The starting design is a 94-residue helical minibinder, modelled with its second and fourth helices and the tip of its first against a DUF1203 domain-containing protein from Arthrodermataceae. Every structure and binding effect described here is computed, and none is measured.

Target sequence: MQIIPLPAPVEVNQPSTIRSTITPTFGCAPCRRCLKNAALDEDVLLISYNPFLPENRDTPYSGAGPIFLHANECPWFVDSDDSDLGIPPQFHNRSLTARAYDAGNMMVWSKVVEGAKLMETLEREVFDDLELEVEYVHVHYTGPGCFAFKVIEEDYLMLK

Starting binder sequence: SVLGRARALDSADEVKDEFKRFAKRVVRQAREKGISPEDVDELERLADARTAQMMGVDPGDLAAAKALFPRLFDETVDLAGYLNRRFEARRAAQ

Co-folded model of the target and the binder:
């Protein structure tokens, strides 16, 4: 399995875009590029983002929702085989909602999962289930419902 | 990764089941990509043969299962990668 941050293009120049500086009372602002919470005194953007665009816009499940980004360029998250539990530690104690889609961009499976269990659950219940025919998974924060990242199966045809 | 998961398993039966799932997934990926039915059949024959070799490991022999897994994985991925590169070359020539 592979984690893909920001699978669709980012558009920051929108009328609805909000720029803020992180204060002690701000709360969490997890950036979707680096998959880290923005630190005190960092600038963030809150933008409208549709993870289905441009390829998958024609599904009823397509829709925009809010995401945070560092206002200044931050490093892209790089997925590592040595990551603990296969997911960044900041997710381990969070409730996540996983939504699996087929090649027709229709939802075929969904589950609320503790972040520490996410990758094990996706392996066992989604990617190991050959009858489900899942193309990709979108992961959201449970509660707020904001998009976090995309998960795909490893491409075994491209390993060698 | 599949190799990482196989190294971490605690029984020969689990290692065998991991290989069987991998073998089915690689064949499915080739079919979904549109690789020719003849080439998918070749890959499936290899994957089935390597699955049979893995299933032949003694039920209690975790070490033998773990030692065999990366060899059979590499052989299967080598053929899958070759067939994929040939498919892409043919498609580009159209």
């Amino acid at each position: 399995m592979q984690i893909i941050p920001l699978p669709a293009p980012v558009e920051v120049n929108q009328p609805s875009t909000i720029r803020s500086t992180i204060t002690p009372t701000f709360g969490c602002a997890p950036c979707r590029r680096c998959l880290k919470n923005a630190a005190l005194d960092e600038d963030v953007l809150l933008i409208s983002y549709n993870p289905f665009l441009p390829e998958n816009r024609d599904t009823p499940y397509s829709g925009a929702g809010p995401i945070f980004l560092h206002a200044n360029e931050c490093p892209w998250f790089v997925d590592s085989d040595d990551s603990d539990l296969g997911i960044p530690p900041q997710f381990h104690n969070r409730s996540l909602t996983a939504r699996a889609y087929d090649a027709g961009n229709m939802m075929v499976w969904s589950k609320v999962v503790e972040g520490a269990k996410l990758m094990e659950t996706l392996e066992r219940e989604v990617f190991d289930d050959l009858e489900l025919e899942v193309e990709y998974v979108h992961v959201h924060y449970t509660g707020p419902g904001c998009f976090a990242f995309k998960v795909i199966e490893e491409d075994y045809l491209m390993l060698k | 990764s599949v190799l990482g998961r196989a190294r971490a398993l605690d029984s020969a039966d689990e290692v065998k089941d991991e290989f069987k799932r991998f073998a089915k997934r690689v064949v499915r990926q080739a079919r979904e990509k549109g690789i020719s039915p003849e080439d998918v059949d070749e890959l499936e024959r290899l994957a089935d043969a390597r699955t049979a070799q893995m299933m032949g490991v003694d039920p209690g022999d975790l070490a033998a299962a773990k030692a065999l897994f990366p060899r059979l994985f590499d052989e299967t991925v080598d053929l899958a990668g070759y067939l994929n590169r040939r498919f892409e070359a043919r498609r580009a020539a159209q």

Binder helix 2 presents R21, R25 and R28 to an acidic patch made of target E123, D128 and E153. Further along, binder Q29 hydrogen-bonds to the backbone of the target's tail, whose Y156, L157 and L159 offer hydrophobic packing. Helix 4 meets the end of that tail, with binder D74 and D78 pairing with target K160.

Each variant carries substitutions in the binder and is compared with the template, the best design so far.

## Variant 1: R5Y

Q: What does R5Y do in helix 1?

A: It underperforms badly in silico. Binder R5 packs against target E123 and forms a salt bridge with it, which tyrosine cannot do. That loss may matter in this template, but the variant has no reliable pose to show where the ring goes.

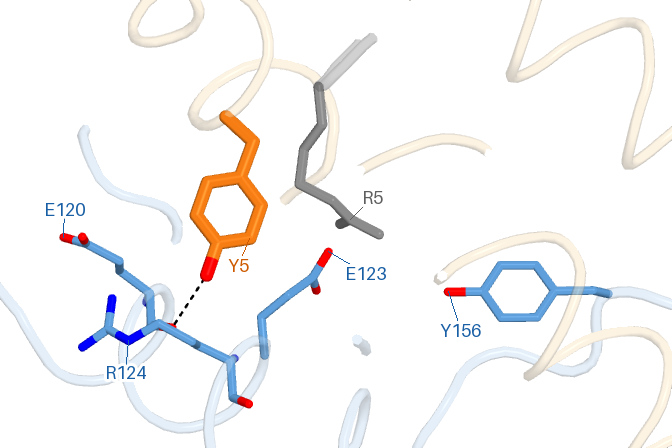
R5Y near target E120, E123, R124 and Y156, with the old side chain gray, the new one orange and target residues blue. These views use one predicted model apiece and draw its polar contacts as dashes; the text counts only contacts that most of the models share.

## Variant 2: K24L

Q: How does K24L fare in helix 2?

A: It is predicted to be harmful. Binder K24 rests against target L130, seemingly a good partner for leucine. The variant cannot be placed with confidence, however, so the cause stays open. The starting design remains the template.

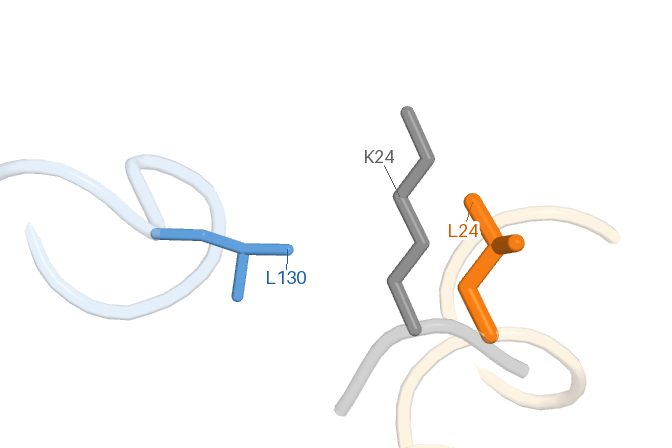
K24L beside target L130.

## Variant 3: V2I + E32R

Q: What follows from V2I + E32R, in helices 1 and 2?

A: The pair outperforms the template by a wide margin in silico. Binder E32 sits near the like charge of target E135, whereas R32 forms a salt bridge with target E133 and a hydrogen bond to the V134 backbone. Binder I2 only grazes target Y156, where valine was packed. Turning repulsion into attraction is the likelier explanation, though neither substitution is tested alone. Both enter the template.

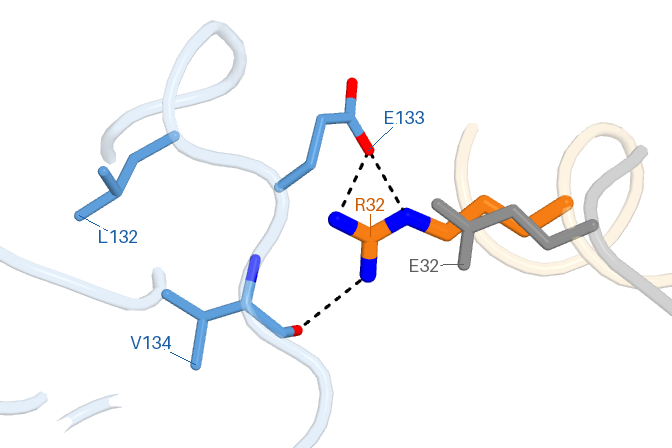
E32R with target L132, E133 and V134.

## Variant 4: V77D

Q: What happens with V77D in helix 4?

A: The prediction is that it harms binding. Binder V77 packs against target L159 and K160. Aspartate keeps no lasting contact, even with that lysine nearby, and binder F73 also loses its hold on L159. A short, charged side chain seems poorly suited to this nonpolar contact.

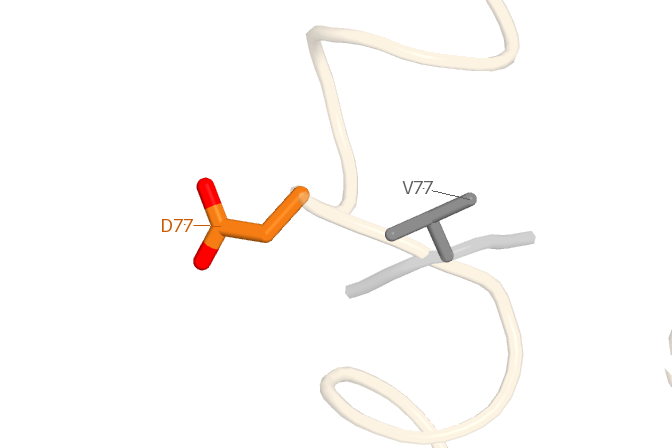
V77D, with the old binder laid onto the new pose and no target residue close enough to draw.

## Variant 5: K33Y

Q: What is the effect of K33Y in helix 2?

A: It is predicted to be harmless, with no clear gain. Lysine and tyrosine both lie against target L157, which suggests that an aliphatic stem and an aromatic ring serve about equally here. The template keeps K33.

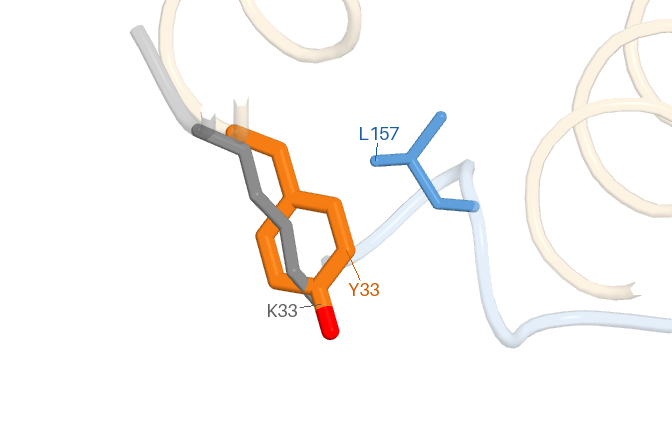
K33Y beside target L157.

## Variant 6: I35F

Q: How does I35F, in the loop after helix 2, compare?

A: It outperforms the template in silico. Binder I35 hardly reaches target L157, while the larger phenylalanine packs against it, and binder A80 joins in. Better cover for this leucine may contribute, though the gain need not come from that contact alone. F35 is carried forward.

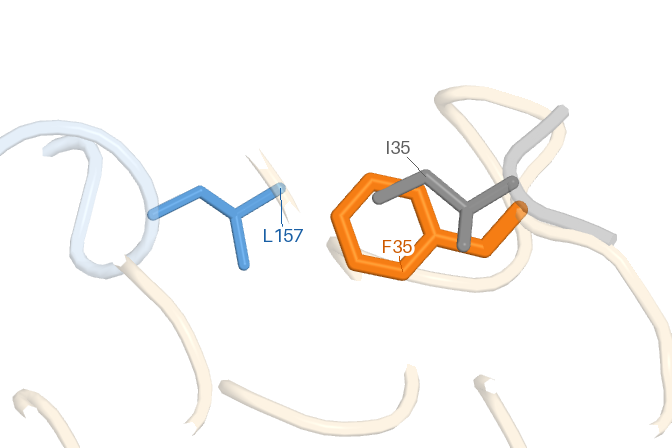
I35F beside target L157.

## Variant 7: R25L + Q29W

Q: What comes of R25L + Q29W in helix 2?

A: Together they are predicted to be very harmful. In the template, binder R25 forms salt bridges with target E123, D128 and E153, while binder Q29 hydrogen-bonds to E153 and to the backbone of E154 and Y156. Hydrophobic replacements could not reproduce this polar network, a plausible reason why no dependable pose emerges. Their separate effects are unknown.

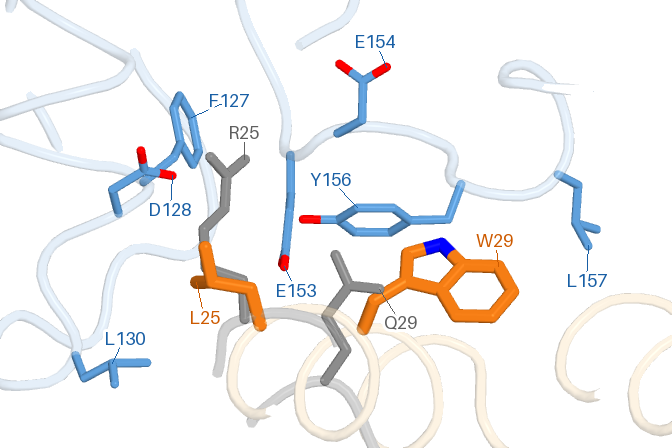
R25L + Q29W with target F127, D128, L130, E153, E154, Y156 and L157.

## Variant 8: R32N + D78M

Q: Where does R32N + D78M, in helices 2 and 4, leave the design?

A: It underperforms heavily in silico. Binder N32 only brushes target E133, losing arginine's salt bridge and its hydrogen bond to the V134 backbone. Binder M78 packs against target K160 but cannot pair with its charge as aspartate does. Either loss, or both, could be responsible.

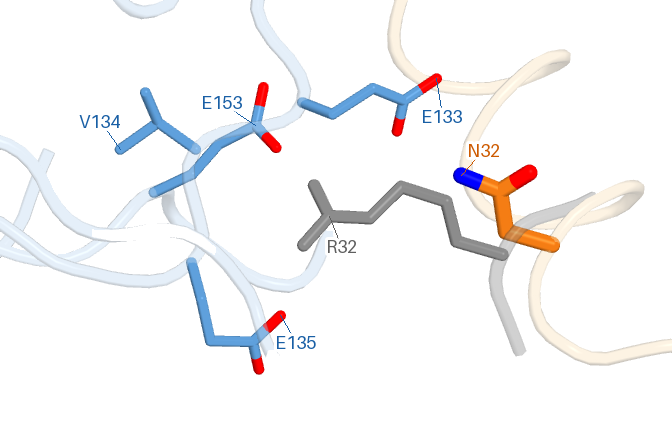
R32N with target E133, V134, E135 and E153.

## Variant 9: R28V + R32Y

Q: What does R28V + R32Y do in helix 2?

A: The predicted harm is large. Binder V28 still packs against target L130, but arginine's salt bridge to E153 and hydrogen bonds to the F127 and D129 backbone are gone. Binder Y32 gives up target E133 and scarcely meets E135, and binder R25 loses its pairing with target E123. Hydrophobic contact apparently cannot replace what these arginines jointly offer an acidic surface.

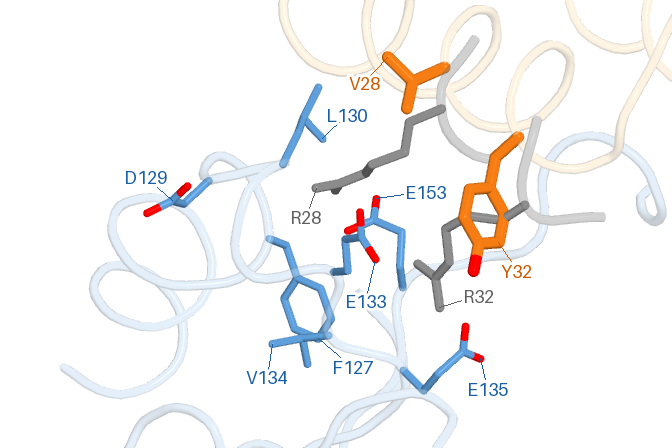
R28V + R32Y with target F127, D129, L130, E133, V134, E135 and E153.

## Variant 10: V77Y

Q: How does V77Y fare in helix 4?

A: It underperforms in silico. Binder V77 packs against target K160 in this template, and tyrosine adds packing on L159 and hydrogen bonds to the backbone of both. Far away, binder R5 trades target E123 for E154. The bulky ring may shift the whole binder, but the richer local contacts do not explain the decline.

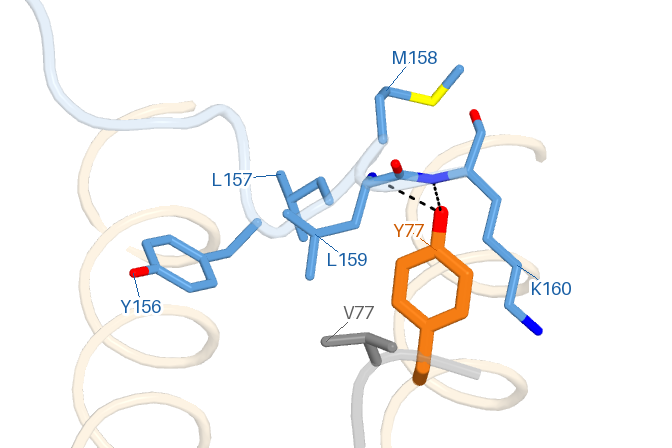
V77Y with target Y156, L157, M158, L159 and K160.

## Variant 11: F73M

Q: What happens with F73M in helix 4?

A: The design holds about level in silico. Binder F73 packs against target Y156 and L159, methionine makes no persistent contact, and binder A80 slips off target L157. This packing seems dispensable here, though the template retains F73.

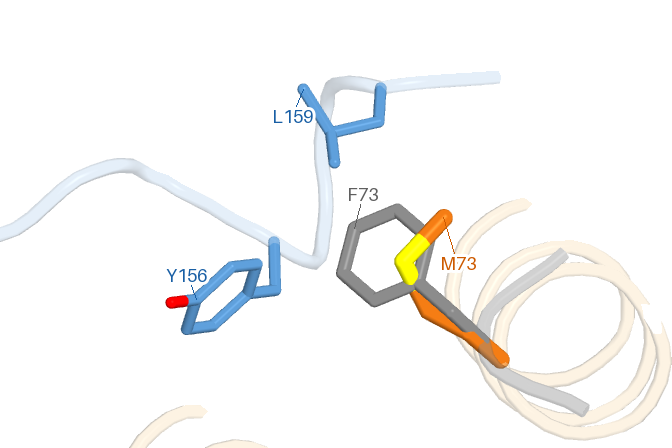
F73M near target Y156 and L159.

## Variant 12: S1R + R28D

Q: What results from S1R + R28D, at the N-terminus and in helix 2?

A: This combination is predicted to be strongly harmful. Binder S1 just grazes target D81, whereas R1 hydrogen-bonds to it through the backbone and pairs with target D79. Binder D28 keeps the packing on target L130 but loses arginine's backbone hydrogen bonds and E153 salt bridge. Binder R32 then switches from target E133 to E153. A negative charge facing the acidic patch is the likelier cause, though it is not isolated.

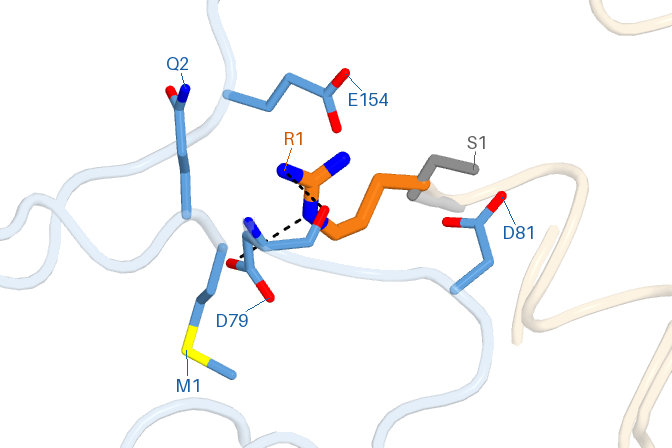
S1R, with the old binder laid onto the new pose, near target M1, Q2, D79, D81 and E154.

## Variant 13: F35V

Q: What is the effect of F35V in the loop after helix 2?

A: It is predicted to be harmless, leaving the design about where it stands. Valine loses phenylalanine's packing on target L157, and contacts from binder A80 and N84 to that leucine also lapse. Covering L157 therefore cannot fully explain why F35 improves on isoleucine. The template keeps F35.

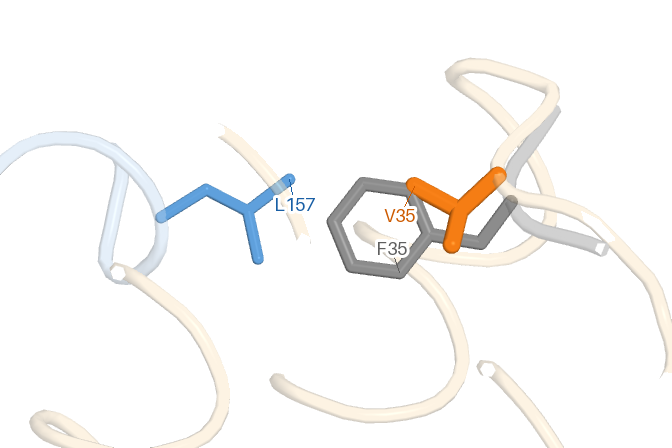
F35V near target L157.

## Variant 14: R32L + V77G

Q: How does R32L + V77G, in helices 2 and 4, compare?

A: It underperforms by a wide margin in silico. Binder L32 packs against target E133 without arginine's salt bridge or its hydrogen bond to the V134 backbone. Binder G77 loses valine's packing on target K160 and only skims L159. Glycine also tends to destabilize helices, so both substitutions may contribute.

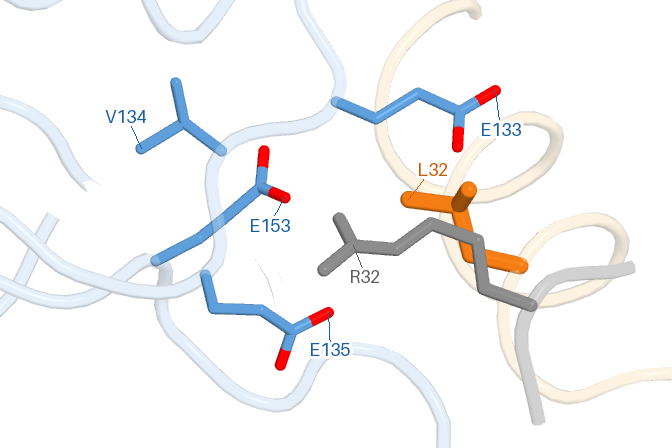
R32L with target E133, V134, E135 and E153.

## Variant 15: R5Y + Y82K

Q: What follows from R5Y + Y82K, in helices 1 and 4?

A: The pair is predicted to be helpful. Binder Y5 gives up arginine's salt bridge with target E123 but lies across M119, E120 and E123 on the target helix. Binder position 82 has no stable target contact before or after, and binder R28 loses its pairing with target E153. R5Y alone does badly in the starting design, so its value appears to depend on context, whether K82 or the substitutions adopted since. Both join the template.

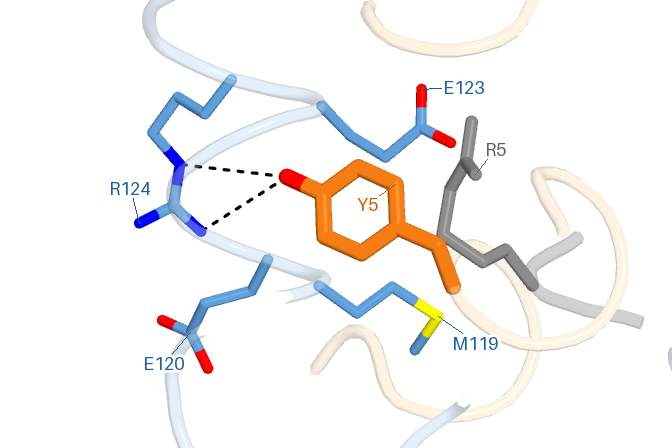
R5Y with target M119, E120, E123 and R124.

## Variant 16: Y5E + D74G

Q: What comes of Y5E + D74G, in helices 1 and 4?

A: The variant underperforms severely in silico. Binder E5 replaces the ring's packing with a like charge near target E123, and binder G74 abandons the salt bridge to target K160. Repulsion at one end of the interface and lost attraction at the other could both matter.

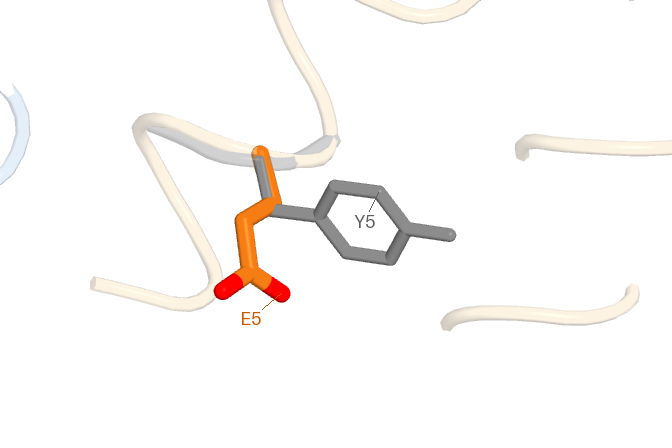
Y5E, with the old binder laid onto the new pose and no target residue close enough to draw.

## Variant 17: E18R

Q: What does E18R do in helix 2?

A: It outperforms the template in silico. Binder E18 sits close to the like charges of target E123 and D128. Arginine pairs with D128 instead, which seems to outweigh its nearness to target R124. Binder R28 also regains its salt bridge to target E153 and its hydrogen bonds to the F127 and D129 backbone. R18 is kept.

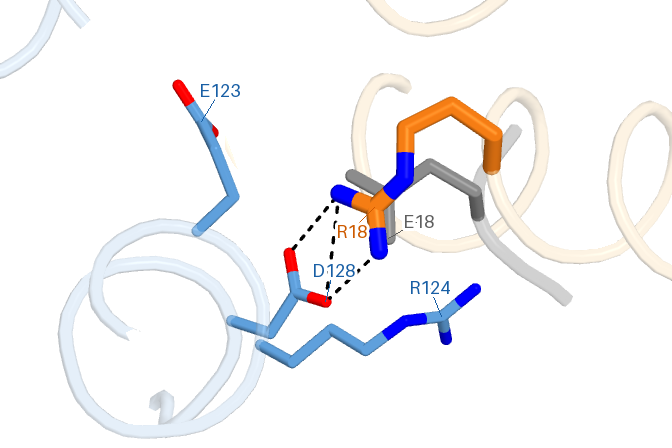
E18R with target E123, R124 and D128.

## The resulting design

The best design overall is variant 17, carrying V2I + R5Y + E18R + E32R + I35F + Y82K. It far outperforms the starting design in silico, and its interface is predicted with confidence.

Final binder sequence: SILGYARALDSADEVKDRFKRFAKRVVRQARRKGFSPEDVDELERLADARTAQMMGVDPGDLAAAKALFPRLFDETVDLAGKLNRRFEARRAAQ

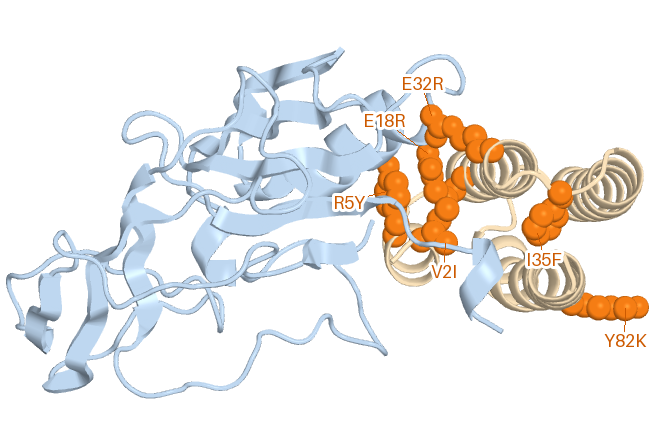
The whole final complex, with the target pale blue, the binder pale orange and side chains that differ from the start as orange spheres.

## What this target wants

The predictions favor long, positively charged side chains along binder helix 2: R18 for target D128, R25 for E123, D128 and E153, R28 for E153 and nearby backbone, and R32 for E133. They also favor keeping binder Q29 to hydrogen-bond with the target's tail, and K24 beside target L130. Of these, only positions 18 and 24 are tested singly.

Along the tail, the predictions prefer valine at binder position 77 to aspartate or tyrosine, and support acidic residues at 74 and 78 for target K160, though that evidence comes from paired substitutions. Binder positions 33, 35 and 73 tolerate some change. Tyrosine at binder position 5 can cover the target helix, but only in a suitable context.

The predictions argue against placing acidic residues opposite the target's acidic patch, and against trading the helix 2 arginines for neutral or hydrophobic side chains, even where packing survives.